The target is a transcriptional antiterminator from Vibrio: MISCDKYDFIELACLFKLKVSLAMLSGEQIEGVAHNTKIGADRVEYLILTHWVVDETDAKETAVRLDDIHTMSAKTPNPHFTTIHINDV

The starting binder is an antibody Fv: VH: EVQLVQSGAEVKKPGSSVKVSCKASGGRFRFYAYSWVRQAPGQGLEWMGAIFHLLGTINYAQKFQGRVTITADESTSTAYMELSSLRSEDTAVYYCARSYPLTPALEYWGQGTLVTVSS VL: NFMLTQPHSVSESPGKTVTISCTRSSGSIDDSTVQWYQQRPGSAPTTVIYENSKRPSGVPDRFSGSIDSSSNSASLTISGLKTEDEADYYCQSYDFSINSFIFGGGTKLTVL

Here is the predicted structure of the unmutated complex.
């Protein structure tokens, strides 16, 4: 269960379509553009990442459980943060 | 639309302090950084510092460290800049400016606040 | 710490093209983005270029920005020069090592 402050960072990333790299609690790395959050049919909250494939009309989407994210890192430098810890190991 | 409305002009004596306000409308206040930039008569733009409320981070230009305090009040969507130990060289127009999201670029500027420091 | 150096003034005739340079003193111009601000007399600055070459909504496409890594500089180019373009122009970049905005000294553009 993520804190309100951590959820605010997820919302900020989605609002501004930030390119991110997620380090998952599993150790997996997942990259994409933060698009929005959704509650799935399982009633679990997900971060939706998109990435554009050249010459395709639709972005590809990857749904990531918020509870499975260890860190979220900005792929492009910004003056405010590099990496936000979402869930502790 | 987005607006940054600053407090009115002030006349101050040397050695005193001034606190300028910047009320933001449009967008979520905590998701943006707000900078303070001053301009002495006939001079260029000089960055003083910035606050990013969501992270609670405050950065000051080295020249102003120890004399400037930048704060924010999310409940009123207002940023503040206080400059202490005023001198005649602090006579300037003081601007607040909101950054583009997560980028070191200023998007919207307030109308400016003239602070005159005279004996 | 780095500085951004601009010419003090430039002038050109209406309808012509002017370029204002912005040279970074140390480190690479490519380390951060460059912004350009226009300030007409008695007014607050307004943003005309951000992220090297992007124009905010409402800024005409005769304003363009560019980066030249070999000369360690940025340029603002204004084509089809109009009398209302007469203003001061400031470049700005960011120093991540001290978390500070860095402004150039400004350039007065005169349209004769």
């Amino acid at each position: 269960m993520i804190s309100c402050d951590k959820y605010d960072f997820i919302e900020l990333a989605c609002l501004f379509k930030l390119k991110v790299s997620l380090a998952m609690l599993s150790g997996e790395q997942i990259e994409g553009v933060a698009h929005n959050t959704k509650i799935g049919a399982d009633r679990v909250e997900y971060l939706i990442l998109t990435h554009w494939v050249v010459d395709e009309t639709d972005a590809k989407e990857t749904a990531v459980r918020l509870d499975d994210i260890h860190t979220m890192s900005a792929k492009t430098p910004n003056p405010h943060f590099t990496t936000i810890h979402i869930n502790d190991v | 639309e987005v607006q940054l409305v600053q407090s009115g002009a002030e006349v101050k004596k040397p050695g005193s302090s001034v606190k300028v306000s910047c009320k933001a409308s449009g967008g979520r206040f905590r998701f943006y950084a707000y900078s303070w930039v001053r301009q002495a008569p006939g001079q260029g733009l000089e960055w003083m510092g910035a606050i990013f409320h969501l992270l609670g981070t405050i950065n000051y230009a080295q020249k102003f460290q120890g004399r400037v305090t930048i704060t924010a009040d999310e409940s009123t969507s207002t940023a503040y800049m206080e400059l202490s130990s005023l001198r005649s060289e602090d006579t300037a127009v003081y601007y607040c400016a909101r950054s583009y999201p997560l980028t070191p670029a200023l998007e919207y500027w307030g109308q400016g606040t003239l602070v005159t420091v005279s004996s | 710490n780095f500085m951004l150096t601009q010419p003090h003034s430039v002038s050109e005739s209406p309808g012509k093209t002017v370029t204002i340079s912005c040279t970074r003193s140390s480190g690479s111009i490519d380390d951060s983005t460059v912004q350009w601000y226009q300030q007409r007399p008695g007014s607050a600055p307004t943003t005309v270029i951000y992220e090297n070459s992007k124009r905010p909504s409402g800024v005409p496409d005769r304003f363009s920005g560019s980066i030249d890594s070999s000369s360690n500089s940025a340029s603002l180019t204004i084509s089809g020069l109009k009398t209302e373009d007469e203003a001061d122009y400031y470049c700005q970049s960011y120093d991540f090592s001290i978390n500070s905005f860095i402004f150039g000294g400004g350039t007065k553009l005169t349209v004769l």

The site combines a helical surface (target Asp8, Phe9, Glu11, Leu12, Leu15 and Phe16) with loop residue Leu18, a loop from Pro77 to Phe81, and Ile84 on a strand. Numbering runs sequentially along each chain, without an antibody scheme. All structures and binding changes here are computed predictions, not measurements. Each step is compared with the reference, meaning the best design so far, which is initially the starting Fv.

Step 1 is heavy-chain L102S in CDR-H3, where the leucine nestles among target Leu12, Leu18, Asn78 and Phe81. The predicted outcome for target engagement is a loss. The variant cannot be placed reliably, but serine is probably too small and polar for such greasy surroundings.

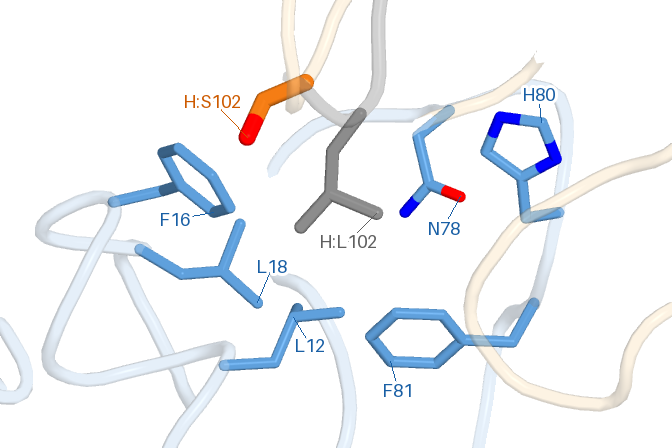
Heavy-chain L102S overlaid on the reference pose, with the old side chain gray, the new one orange, and target residues including Leu12, Leu18, Asn78 and Phe81 blue. Each close-up shows one of several predicted models, with close polar atoms joined by dashes; only those that persist from model to model count as bonds in the text.

Step 2 combines heavy-chain A33Q and L102I. Ala33, in CDR-H1, grazes target His80, while Leu102 spans the target's helix and loops. After these changes, the binder is predicted to bind more loosely, and its pose is uncertain. Glutamine may crowd the histidine, or isoleucine's earlier branching may fit poorly.

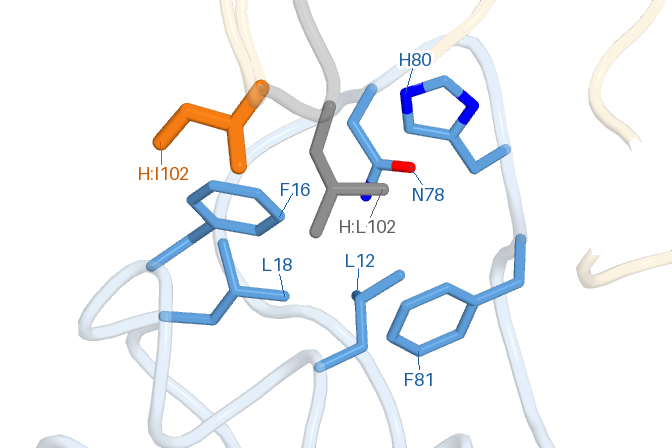
Heavy-chain L102I among target Leu12, Leu18, Asn78 and Phe81.

Step 3 is light-chain F96I in CDR-L3, replacing a ring that rests against target Pro77 and Asn78. With isoleucine introduced, the modelled complex is weaker. No dependable contacts emerge, though a flat ring plausibly covers this loop better than a branched side chain.

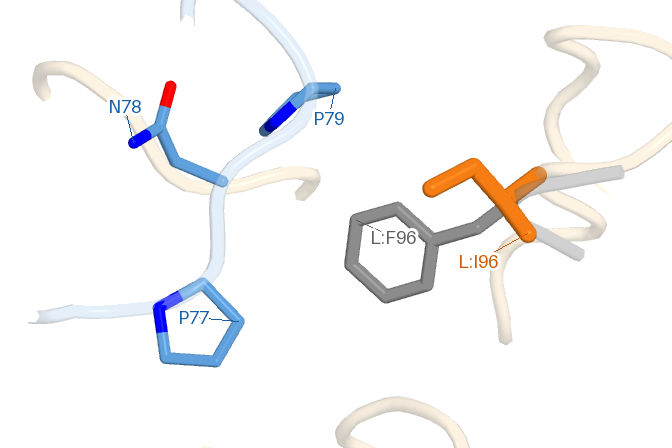
Light-chain F96I beside target Pro77, Asn78 and Pro79.

Step 4 pairs heavy-chain L54K and L102T. Both leucines touch target Leu12, and Leu54, in CDR-H2, also meets target Phe9. According to the structural model, the pair decreases binding. The geometry is unresolved and neither change is isolated, but both bring polar groups to a hydrophobic surface.

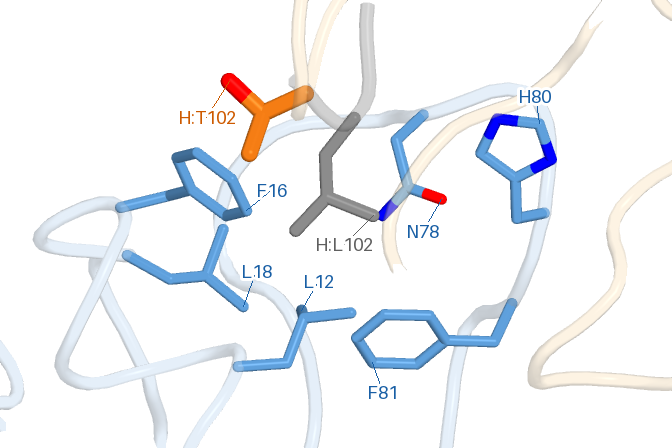
Heavy-chain L102T overlaid on the reference pose, near target Leu12, Leu18 and Phe81.

Step 5 makes heavy-chain L55Y and T103E. Leu55, in CDR-H2, lies against target Phe9, His80, Phe81 and Ile84, while Thr103, in CDR-H3, brushes target Pro79. Binding is expected to decrease relative to the reference. Without a trustworthy pose, tyrosine's bulk and glutamate's charge are both possible causes.

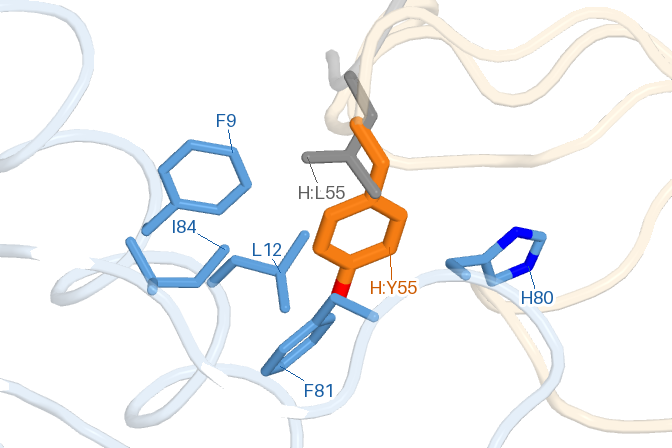
Heavy-chain L55Y overlaid on the reference pose, near target Phe9, His80, Phe81 and Ile84.

Step 6 is heavy-chain F31R in CDR-H1, where the ring lies across target Glu11, Leu12 and Leu15. The computed verdict is reduced binding, with no clear placement. Arginine could in principle pair with the glutamate, but that apparently does not make up for losing the ring.

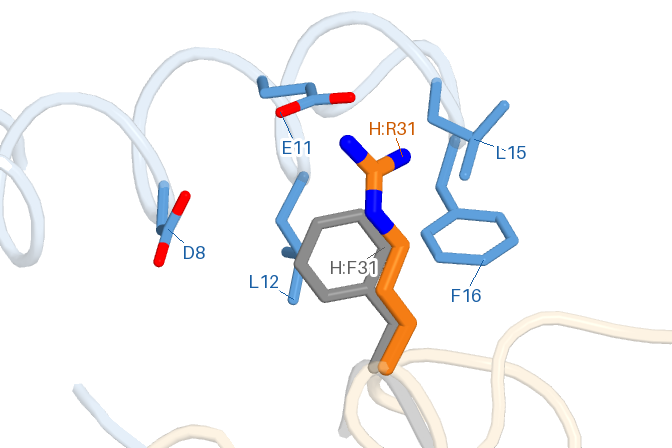
Heavy-chain F31R overlaid on the reference pose, near target Glu11, Leu12 and Leu15.

Step 7 joins heavy-chain L54F, at the contact with target Phe9 and Leu12, to heavy-chain P104Y, where the CDR-H3 proline meets target Pro79. The predicted result for engagement is a loss. The new contacts are unknown. Either ring might be too large, or removing proline might reshape CDR-H3.

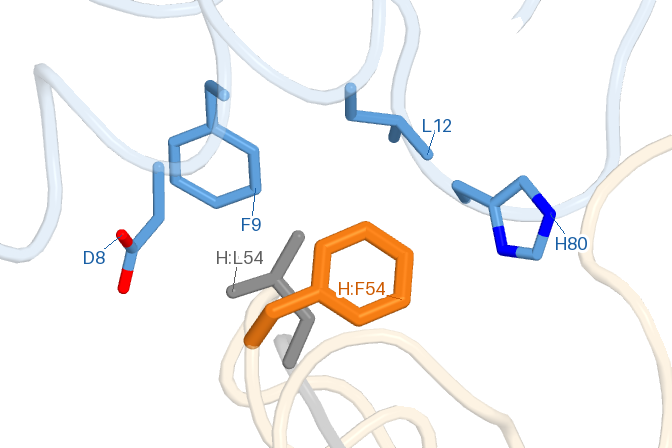
Heavy-chain L54F with target Asp8, Phe9, Leu12 and His80.

Step 8 is light-chain F96L, returning to the ring against target Pro77 and Asn78. After this change, the binder is expected to hold on more loosely. Its position is uncertain, but since neither leucine nor isoleucine matches phenylalanine, hydrophobicity alone seems insufficient here.

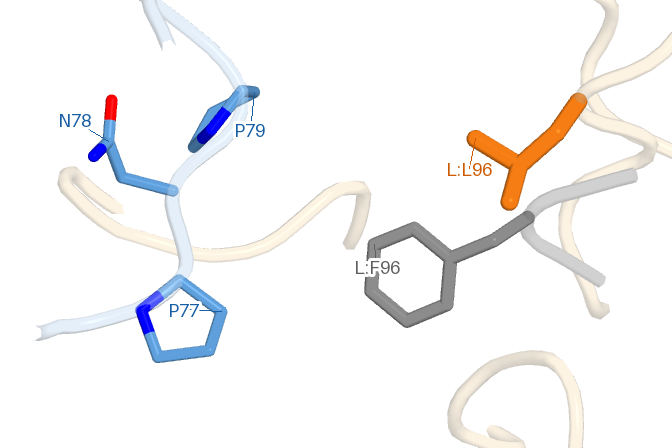
Light-chain F96L next to target Pro77, Asn78 and Pro79.

Step 9 combines heavy-chain F52V in CDR-H2 with light-chain Y94F in CDR-L3. The original rings contact target His80 and Pro79, respectively. When both changes are introduced, the predicted complex is weaker and has no settled arrangement. Valine may fall short of the histidine, or the tyrosine hydroxyl may matter.

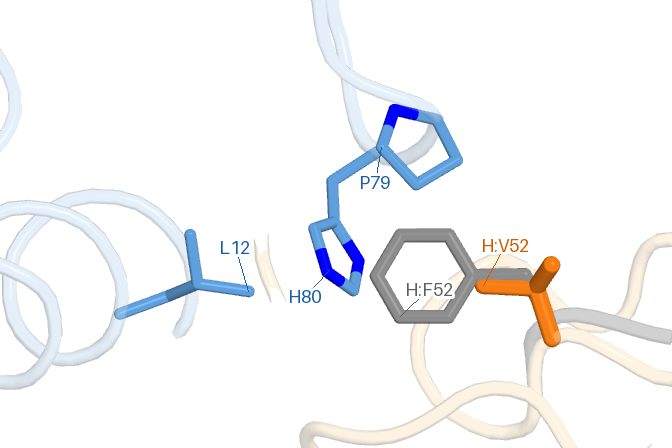
Heavy-chain F52V with target Leu12, Pro79 and His80.

Step 10 makes heavy-chain F52L and L102Y, replacing the ring at target His80 and the leucine beside target Leu12, Leu18, Asn78 and Phe81. The model indicates that this decreases binding, but offers no reliable structure. Tyrosine may overfill the leucine's space, although F52L could also contribute.

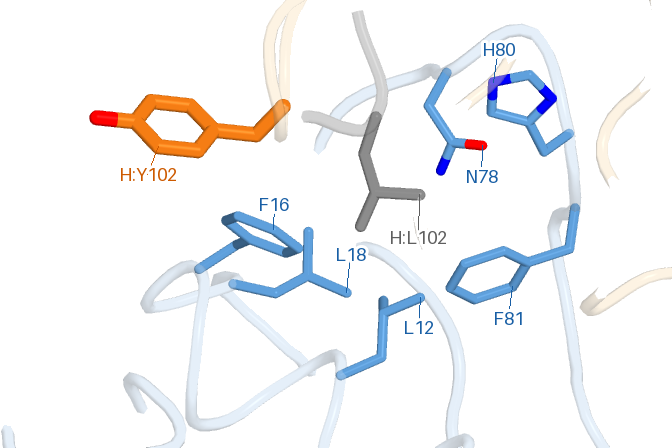
Heavy-chain L102Y overlaid on the reference pose, near target Leu12, Leu18 and Phe81.

Step 11 is heavy-chain F31M, again at the ring covering target Glu11, Leu12 and Leu15. For this variant, binding is expected to fall below the reference. Methionine's contacts cannot be assigned, but it and arginine are both flexible chains, suggesting that this helix prefers a broad, rigid partner.

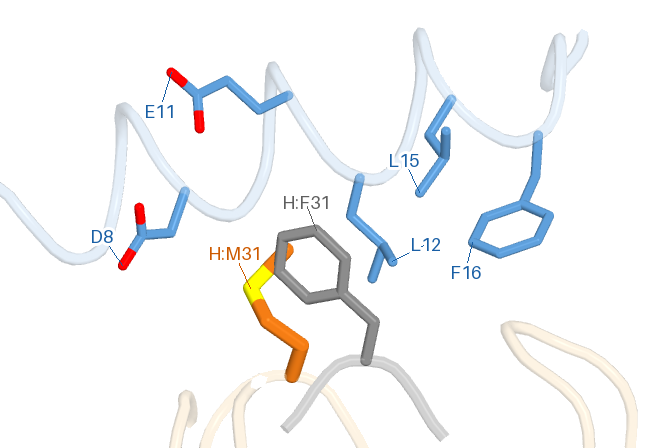
Heavy-chain F31M beside target Glu11, Leu12 and Leu15.

Step 12 is heavy-chain R28K in CDR-H1, where arginine forms a salt bridge with target Glu11. The model's verdict is essentially unchanged binding. Lysine makes the same bridge, so either positive side chain appears adequate. The reference keeps its arginine.

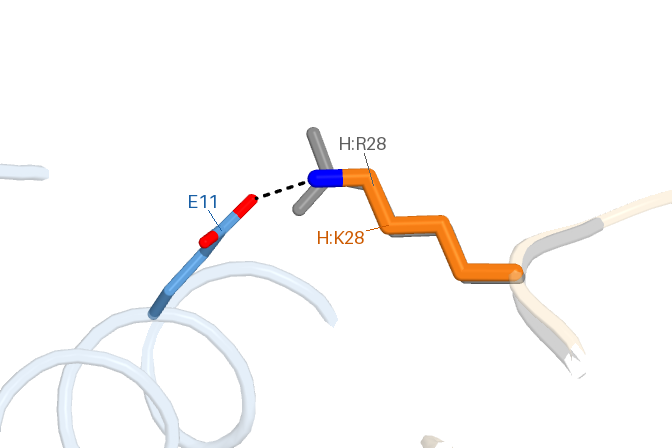
Heavy-chain R28K with target Glu11.

Step 13 is light-chain Y94E, replacing the ring that leans on target Pro79. The predicted effect on engagement is a loss, and the pose is undetermined. Aromatic rings often sit well against proline, and a charged glutamate is presumably a poor substitute.

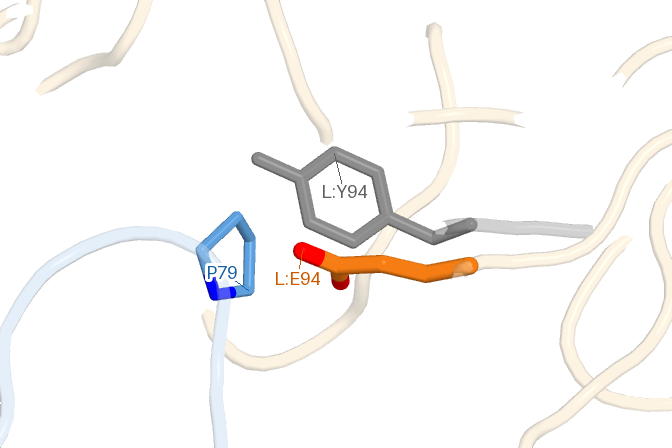
Light-chain Y94E with target Pro79.

Step 14 is heavy-chain L54D, at the leucine touching target Phe9 and Leu12. Afterwards, the binder is predicted to bind less tightly. There is no firm structure to inspect, but aspartate would give up hydrophobic contact and might be repelled by nearby target Asp8.

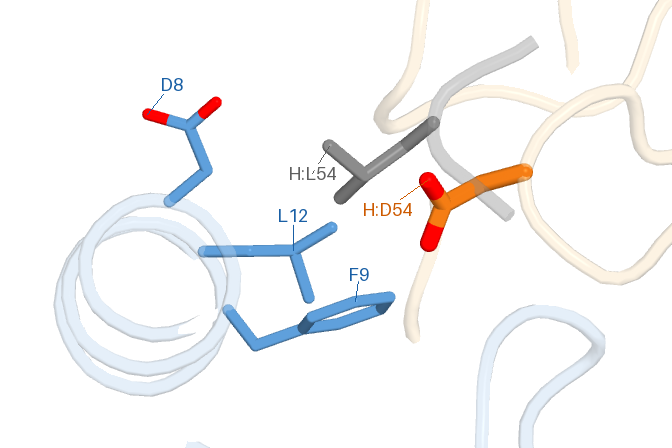
Heavy-chain L54D near target Asp8, Phe9 and Leu12.

Step 15 is heavy-chain R28L, at the arginine paired with target Glu11. When leucine is introduced, the computed complex is weaker. Its geometry is unclear, but the contrast with lysine suggests that positive charge is what counts here.

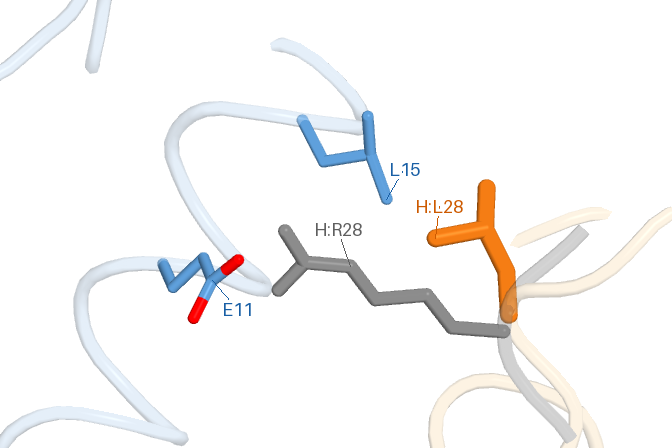
Heavy-chain R28L near target Glu11 and Leu15.

Step 16 is heavy-chain S99D in CDR-H3, where serine has no consistent contact with the target. According to the structural model, the change increases binding. The aspartate only skims target His80, while heavy-chain Phe52 gains contact with target Leu12. A carboxylate may suit the histidine or adjust the binder's loops, though so light a contact does not settle the cause. S99D enters the reference.

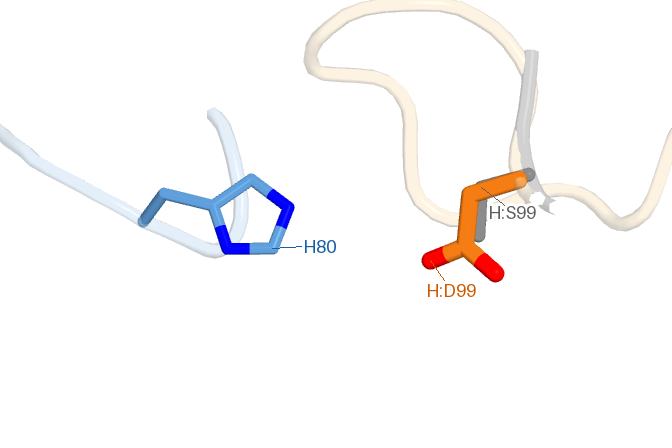
Heavy-chain S99D with target His80.

Step 17 adds heavy-chain F52H and T57S, both in CDR-H2. The phenylalanine contacts target Leu12 and His80, and the threonine just reaches that histidine. Binding is expected to increase relative to the reference. Heavy-chain Ser57 now sits against target His80 and hydrogen-bonds to it, while heavy-chain His52 keeps contact with target His80 but not Leu12. A salt bridge between heavy-chain Arg30 and target Asp5 is also lost. The hydrogen bond may outweigh these losses, but neither change can be credited alone. Both are carried forward.

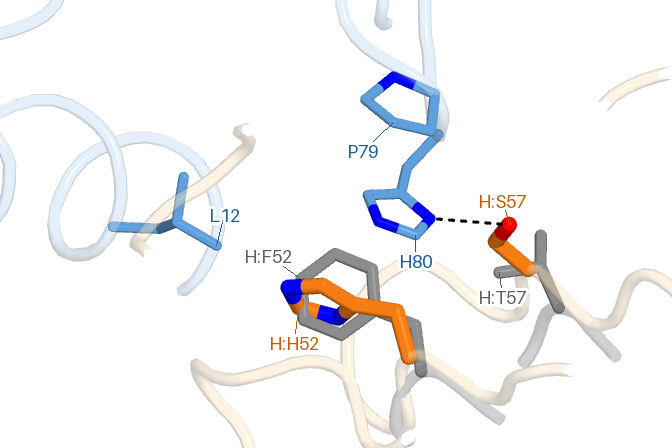
Heavy-chain F52H and T57S with target Leu12, Pro79 and His80.

Step 18 is heavy-chain P101G in CDR-H3, where proline presses against target Phe16. The predicted verdict is improved binding. Glycine hardly reaches that ring, but heavy-chain Ala33 now fits against target His80. A more flexible CDR-H3 may let the binder settle closer around the histidine. The change is kept.

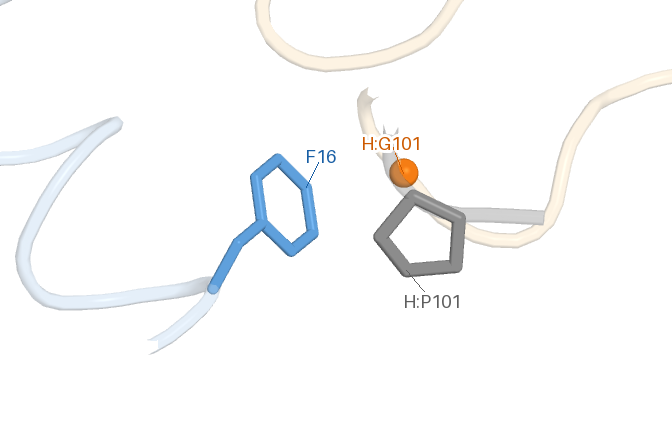
Heavy-chain P101G with target Phe16.

The best design carries heavy-chain F52H, T57S, S99D and P101G. It is predicted to bind far better than the start, and its interface is modelled with confidence.

Its sequence is: VH: EVQLVQSGAEVKKPGSSVKVSCKASGGRFRFYAYSWVRQAPGQGLEWMGAIHHLLGSINYAQKFQGRVTITADESTSTAYMELSSLRSEDTAVYYCARDYGLTPALEYWGQGTLVTVSS VL: NFMLTQPHSVSESPGKTVTISCTRSSGSIDDSTVQWYQQRPGSAPTTVIYENSKRPSGVPDRFSGSIDSSSNSASLTISGLKTEDEADYYCQSYDFSINSFIFGGGTKLTVL

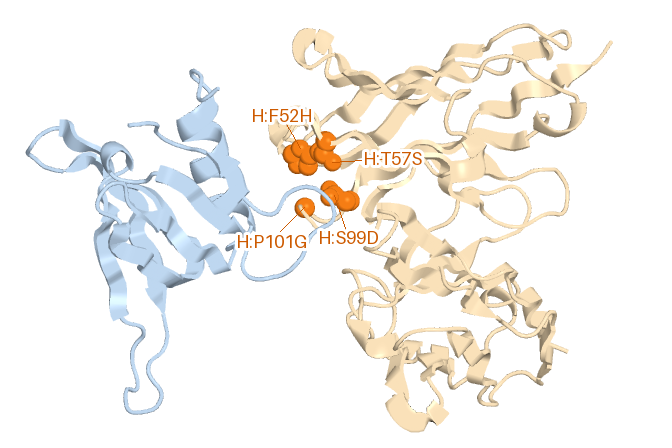
The whole final complex, with the target pale blue, the binder pale orange, and side chains that differ from the start as orange spheres.

For this target, the predictions favor a hydrophobic center with positive charge at its edge. Heavy-chain Phe31 and Tyr32 provide aromatic cover for the helix, while heavy-chain Leu54, Leu55 and Leu102 gather around target Phe9, Leu12 and Phe81. Heavy-chain Arg28 and Arg30 pair with target Glu11 and Asp8, respectively, and lysine serves about as well at position 28.

Along the target's Pro77 to Pro79 stretch, the favored partners are rings: light-chain Tyr94 and Phe96, with heavy-chain Pro104 alongside. Around target His80, the predictions prefer a more polar setting, made of heavy-chain His52 and Ser57 (tested only together) and Asp99, with the small heavy-chain Ala33 close by. Glycine is preferred to proline at heavy-chain 101.

The predictions argue against serine at heavy-chain 102, aspartate at heavy-chain 54, removing the charge at heavy-chain 28, and non-aromatic replacements at heavy-chain 31 or light-chain 94 and 96. Swapping the central leucines for aromatics also looks unfavorable, though that evidence comes only from paired changes.